Q: The target, a bacterial phosphotyrosine protein phosphatase, ends in a phenylalanine. How does the starting antibody Fv meet that residue and its surroundings?

Target: MFLCSQNKLRSPTAERVFRGTPGLDVRSAGLDADAVVPLTRELLEWADLVLVMEKRHRNLIQKRFKDLYRTRRIVCLHIPDEFEFMDEGLVRLLRERAGPLINPPPGHF

Starting Fv: VH: EVQLVESGGGLMRPGGSLKLSCAASGFTFSKYIMSWVRQTPEKRLEWVAYINSDGSRIYYADTEKGRFTISRDNAKNTLYLQLSSLKIEDTAMYYCVRLQILPVPLVYWGQGTSVTVSS VL: DIKMTQSPSSMYASLGERVTFTCKASQDVNEDLSWFQQRPGKSPKTLIYRAQFLMDGVPSRFSGSGSGQDYSLTISSLEYEDMGVYFCLQLFLSPATFGGGTKLELK

The predicted pose of the binder on its target:
Amino acid sequence: MFLCSQNKLRSPTAERVFRGTPGLDVRSAGLDADAVVPLTRELLEWADLVLVMEKRHRNLIQKRFKDLYRTRRIVCLHIPDEFEFMDEGLVRLLRERAGPLINPPPGHF
Amino acid sequence: EVQLVESGGGLMRPGGSLKLSCAASGFTFSKYIMSWVRQTPEKRLEWVAYINSDGSRIYYADTEKGRFTISRDNAKNTLYLQLSSLKIEDTAMYYCVRLQILPVPLVYWGQGTSVTVSS
Amino acid sequence: DIKMTQSPSSMYASLGERVTFTCKASQDVNEDLSWFQQRPGKSPKTLIYRAQFLMDGVPSRFSGSGSGQDYSLTISSLEYEDMGVYFCLQLFLSPATFGGGTKLELK
């Protein structure tokens, strides 16, 4: 699952980029209450891997969902809020930083 | 409750071969990445190989240089390591490891089996 | 590959002392860091996962902390059974990599 603040630009781009990866179910959400798809406990329970764009997003999950934070792998990609939806640079960063975690090369975990 | 019991170690001369086994119990073996880790006499820990749950993805550390083969038999709950062309530097304690990456990264260690290579 | 550095290679401490081990990664490992203990002549035992969470059955005198590149393991009050070597392991990116270990000895 990919998370940003509003679920408008970074996390929907990530969902589109990795959609259709074999053996993978990809969703996105936002941490702000007015996000397109707000993060819920049910969504967080669904996820095996949580990918956030900024460290403050991880900190918000830890604060709001302390019990689930213990049981979910949460990784910060360090992707700033500077990109439009499907921006070529954003897609490149997502493949570089998230790719090895969700679709590792043969012989990697 | 998780148990990993290695066997097949021993004293060998350079150029020899051994097959290590790891008997797994207390968990659903076919769901986990399995691995071999060795500990040198200097106490350094080194990954040797990884094998994913169905055996379709295998990783070998550069140091083995194609001499080792990891395999698994999910019907027998057993992990294997075939050591070939043994060298003195392969002397180590060999540990079977259950590796989990999702939903949280976790490592469970076996008891170890000793391999000594000397001339 | 991500390099994990533990220093010093050995420490001396007295029973009841507070002991802190450190581990530095060559890059951010996103708290995907484990600590494990190896008592003399024994196999390794995992103590901490995801930098801060205790494995079941691990005494509460152990705690883990850190983020980014810098991580610590603390024993609040040293007991005799705590003698051994302590290792860190990053599980963030493949290949997973070990620290060199820190040996804990009695004064």

A: That residue, F109, lies against VH Y50, VH L99, VH I101, VL S94 and VL A96. Elsewhere, acidic VL residues pair with the target's R58 and R73. Every structure and verdict here comes from computation, not measurement. Numbering is sequential along each chain, and residues without VH or VL belong to the target.

Q: Does binding drop with Y to S at position 59 and L to I at 99 in VH, plus F to S at 92 and S to G at 94 in VL?

A: No, predicted binding rises, and this candidate becomes the baseline. VH S59 hydrogen-bonds to the P106 backbone, while VH I99 stays against F109. VL S92 gives up packing on V75 and L101 but keeps its backbone bond to R73. VL G94 trades a bond to H108 for a backbone bond with F109. Smaller residues may let the target's tail settle closer, though no mutation can be credited alone.

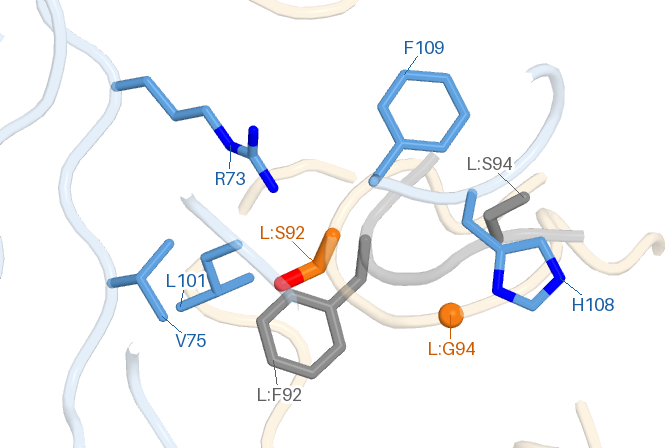
VL F to S at 92 and S to G at 94 near R73, H108 and F109, with old side chains gray, new ones orange and target residues blue. Only one of the repeated predictions is pictured each time, with dashes for its possible hydrogen bonds; the description keeps to bonds found in a majority of the models.

Q: Is binding increased, decreased or unchanged by Y to Q at VH position 50?

A: Essentially unchanged in the prediction, so the baseline stays. The CDR-H2 tyrosine rests on P106 and G107, whereas glutamine only grazes G107. Hydrogen bonds from VH R57 to N103 and VH S59 to P106 also go, at little apparent cost.

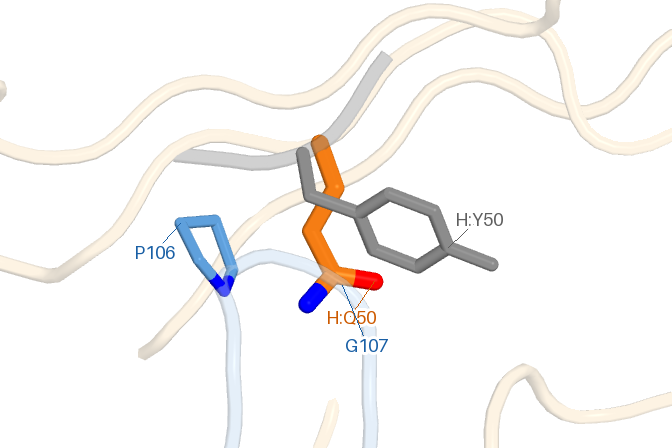
VH Y to Q at 50, beside P106 and G107.

Q: Is the binder improved by N to D at VL position 30?

A: It appears not; predicted binding worsens sharply. Aspartate keeps this CDR-L1 position's contacts with V75 and the C76 backbone, and turns the R58 hydrogen bond into a salt bridge. However, VL E31 loses its packing against R58, and VH S59 its bond to P106. Another acid beside VL D28 and VL E31 may crowd the charge, but the contacts don't fully explain the loss.

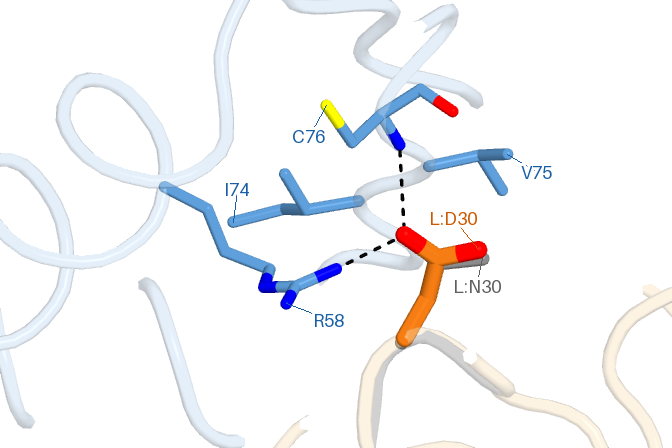
VL N to D at 30, with R58, V75 and C76.

Q: How does binding compare after S to Y at 59 and P to K at 103 in VH, with D to Q at 28 and G to T at 94 in VL?

A: It is predicted to be much weaker than the baseline's, with no reliable pose. The replaced residues bond to P106, R73, R58, H78 and F109, so the damage could arise in several places.

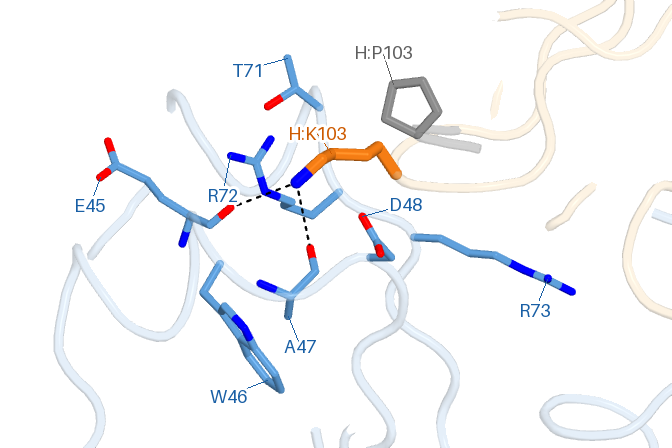
VH P to K at 103, near D48, T71 and R73.

Q: R to D at VH 57, with N to T at 30, F to A at 53 and G to F at 94 in VL: good idea or bad?

A: Bad; computed binding plunges, and the complex is uncertain. VH R57 bonds to N103 and the P104 backbone, a donor role aspartate cannot fill. Alanine also removes the ring lying on Y69 and R70. Any of the four could contribute.

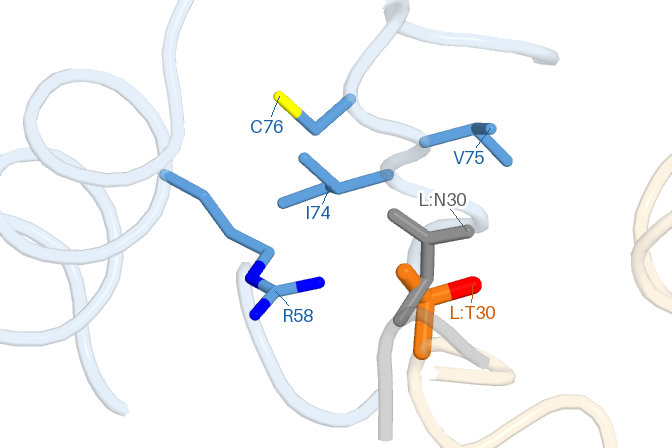
VL N to T at 30, with R58, V75 and C76.

Q: Does binding go down after L to M at VH position 102?

A: No, it is predicted to stay level, and leucine remains. Both side chains lean on D48 from CDR-H3, consistent with their similar size and nonpolar character.

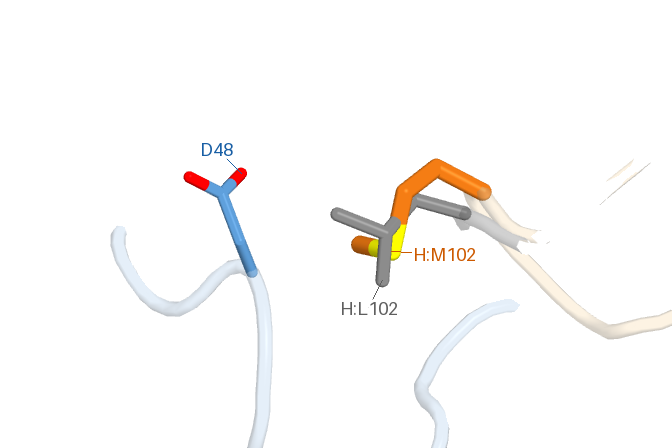
VH L to M at 102, beside D48.

Q: How would you classify the effect of L to Y at VH 102, plus Y to D at 49, S to T at 92 and P to K at 95 in VL?

A: Predicted binding is greatly decreased, and no dependable pose emerges. In the baseline, framework residue VL Y49 hydrogen-bonds to R70 and VL P95 touches H108. Losing either could matter, as could the extra bulk at the other two positions.

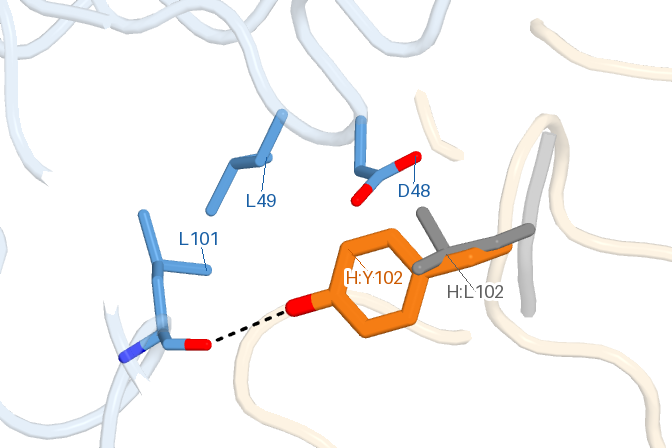
VH L to Y at 102, near D48, L49 and L101.

Q: Does Y to N at VH position 50 improve the binder?

A: It appears so: predicted binding strengthens, making this the new baseline. Asparagine keeps the packing on P106 and G107, while VH I33 and VH N52 now reach P106 too. Its short side chain may let the tail nestle in where tyrosine and the longer glutamine do not.

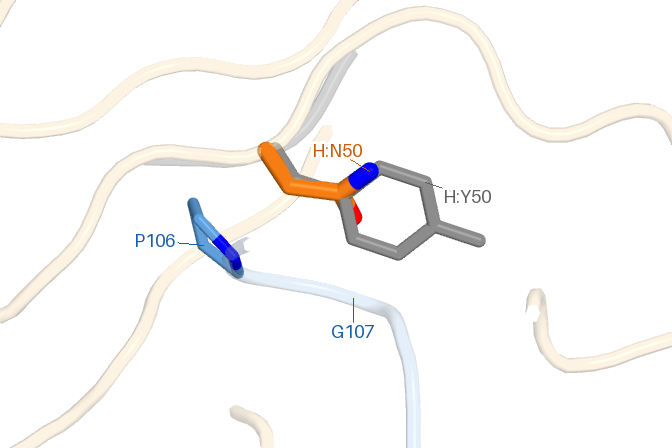
VH Y to N at 50, beside P106 and G107.

Q: Describe binding with S to T at VH 59, plus F to W at 53, G to F at 94 and A to K at 96 in VL.

A: It is modelled as far weaker than the baseline's. The backbone bonds from VL 94 to F109 and VL 96 to G107 disappear, and VL W53 touches R70 but not Y69. VH T59 bonds to G107 instead of P106, while VH I33 and VH N50 switch from P106 to F109. Added bulk in CDR-L3 may be displacing the tail.

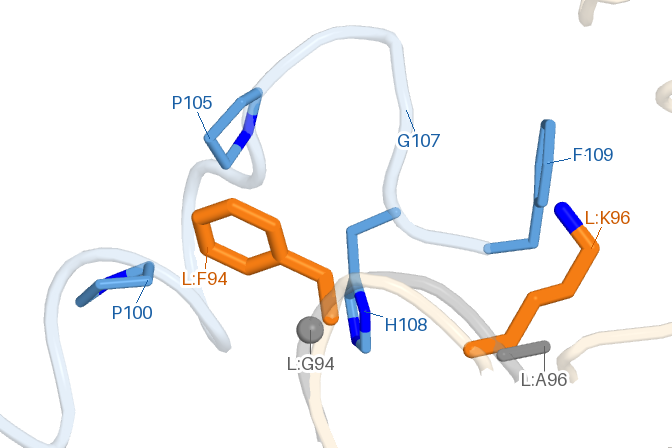
VL G to F at 94 and A to K at 96, with G107, H108 and F109.

Q: A to D at VL position 96: good or bad for binding?

A: Bad; expected affinity falls steeply, leaving no trustworthy pose. Alanine sits against F109 and shares a backbone bond with G107. A charge beside that nonpolar ring is probably costly to bury.

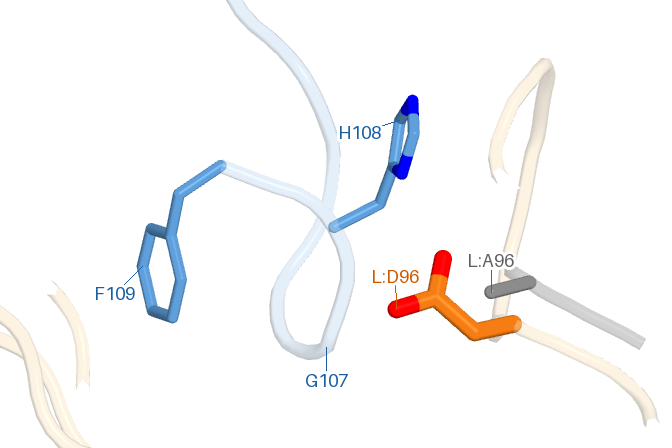
VL A to D at 96, with G107, H108 and F109.

Q: Does binding fall with R to F at VH 57, plus D to Y at 28, N to S at 30 and S to A at 92 in VL?

A: Yes, predicted binding falls a long way, and the placement is unclear. Phenylalanine cannot supply the side-chain bonds of VH R57, nor tyrosine the salt bridge from VL D28 to R58, though neither loss is isolated.

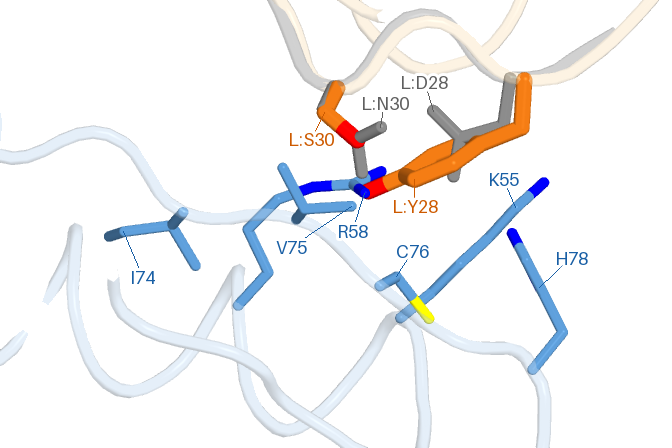
VL D to Y at 28 and N to S at 30, overlaid on the baseline pose near R58, C76 and H78.

Q: Increased, decreased or unchanged: R to E at 57 and P to A at 103 in VH, with D to F at 28 and S to R at 92 in VL?

A: Heavily decreased, by prediction, without a credible complex. The bonds of VH R57 and VL D28 are again at stake, and VL R92 puts positive charge near R73, which may add repulsion.

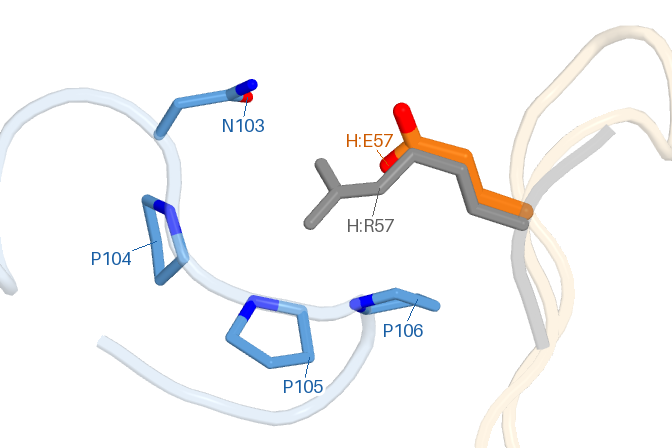
VH R to E at 57, overlaid on the baseline pose near N103, P104 and P106.

Q: Is R to G at VL position 50 an improvement?

A: It appears not; computed binding is far worse, with no settled pose. This CDR-L2 arginine hydrogen-bonds to the backbones of Y69 and R72. Glycine has no side chain to reach them, suggesting that those bonds anchor the interface.

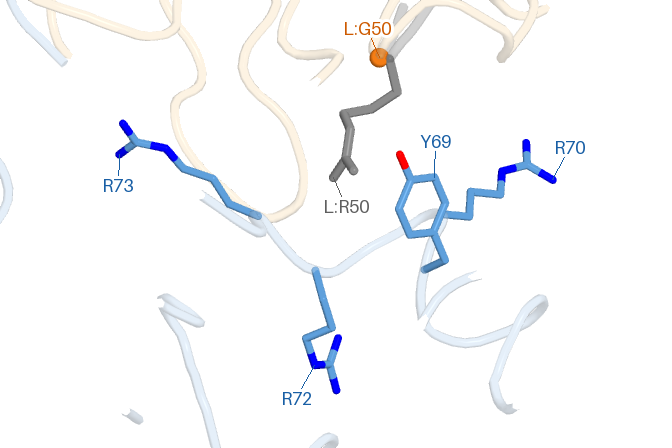
VL R to G at 50, overlaid on the baseline pose near Y69 and R72.

Q: How does a candidate bind with L to A at VH 102, plus R to T at 50, F to Y at 53 and G to S at 94 in VL?

A: Much more weakly than the baseline, the prediction says, and its contacts are unresolved. Losing VL R50 is a plausible cause, given the glycine result, but the other mutations may contribute.

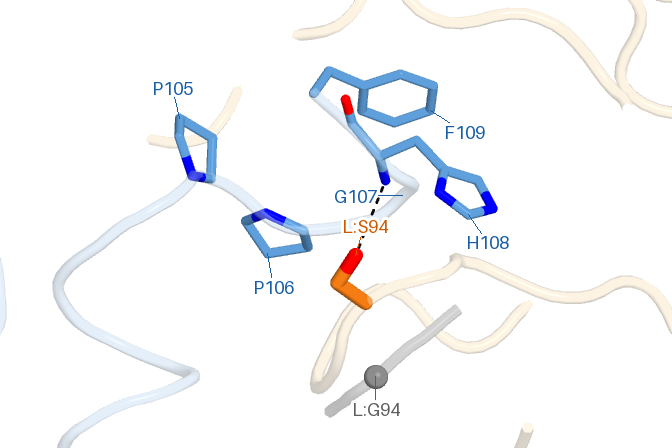
VL G to S at 94, near G107, H108 and F109.

Q: F to Y at VL position 53 alone: good idea or bad?

A: Neither, really. Predicted binding holds steady, and the baseline stands. Tyrosine stays against R70 while losing the Y69 contact, so either ring seems adequate.

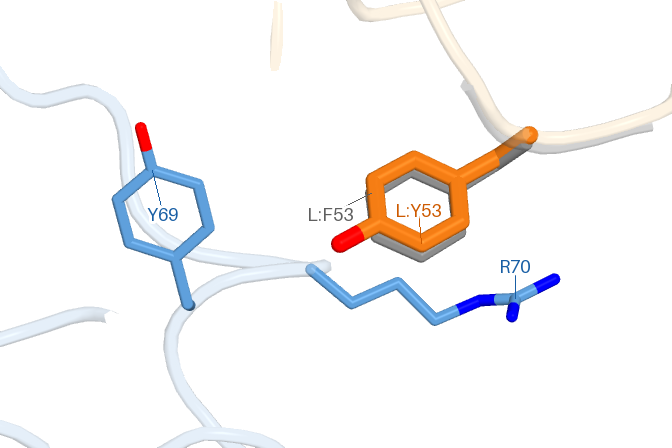
VL F to Y at 53, beside Y69 and R70.

Q: Does binding decline with N to W at 50 and P to L at 103 in VH, plus N to H at 30 and A to K at 96 in VL?

A: Yes, it is predicted to decline severely, with no convincing pose. Larger residues replace compact ones against P106, T71, V75 and F109. Crowding is plausible, as is a penalty for charge at VL 96.

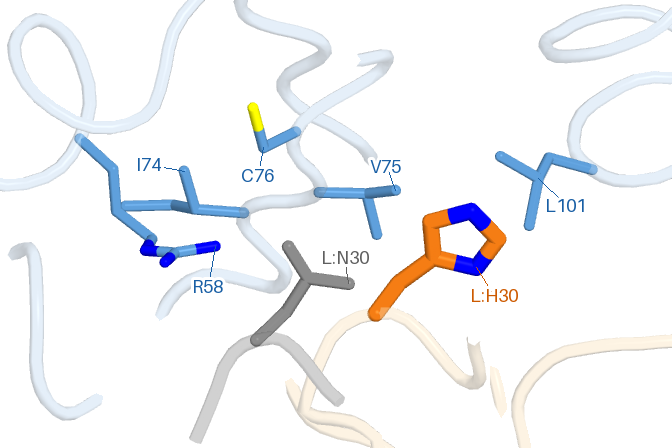
VL N to H at 30, with R58, V75 and C76.

Q: Classify the effect of D to K at 28, L to R at 91, L to V at 93 and G to S at 94, all in VL.

A: Computed binding is strongly decreased, and the arrangement is uncertain. Lysine reverses the charge facing K55 and R58, and arginine replaces a leucine touching F109. Both look unfavorable, but their effects cannot be separated from the rest.

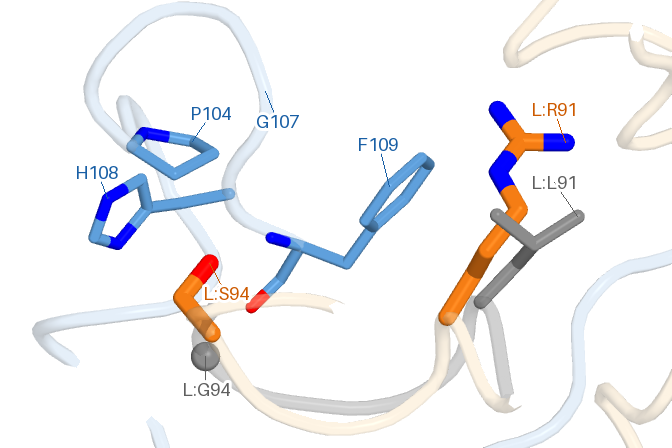
VL G to S at 94 and L to R at 91, overlaid on the baseline pose near H108 and F109.

Q: Which candidate is best overall?

A: The one with Y to N at 50, Y to S at 59 and L to I at 99 in VH, plus F to S at 92 and S to G at 94 in VL. It is predicted to bind far better than the start, with a confidently modelled interface.

Its sequence: VH: EVQLVESGGGLMRPGGSLKLSCAASGFTFSKYIMSWVRQTPEKRLEWVANINSDGSRISYADTEKGRFTISRDNAKNTLYLQLSSLKIEDTAMYYCVRIQILPVPLVYWGQGTSVTVSS VL: DIKMTQSPSSMYASLGERVTFTCKASQDVNEDLSWFQQRPGKSPKTLIYRAQFLMDGVPSRFSGSGSGQDYSLTISSLEYEDMGVYFCLQLSLGPATFGGGTKLELK

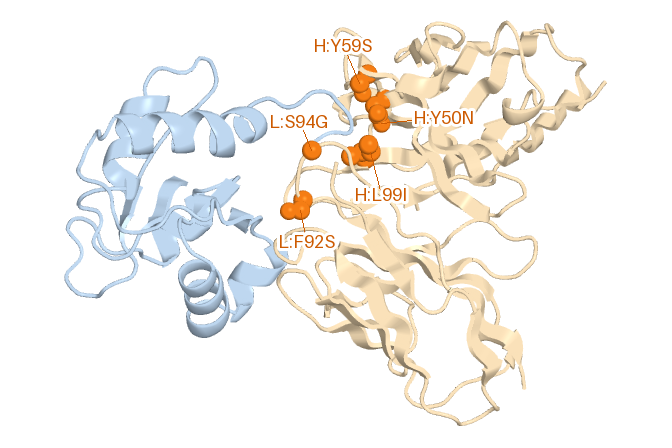
The final complex, with the target pale blue, the binder pale orange and side chains that differ from the start as orange spheres.

Q: What does this target want from a binder?

A: The predictions favor compact residues around its tail: VH N50 and VH S59 at P106, and VL G94 and VL A96 bonding backbone to backbone with F109 and G107. Nonpolar VH I99, VH I101 and VL L91 surround the terminal ring. Acidic VL D28 and VL E31 face R58, and VL D32 faces R73, but neutral asparagine is preferred over aspartate at VL 30. Arginines at VL 50 and VH 57 hold the target's backbone, although only the former is tested alone.

Methionine at VH 102 and tyrosine at VL 53 are tolerated. The predictions argue against charge beside F109, removing VL R50 and, less certainly, adding bulk to CDR-L3.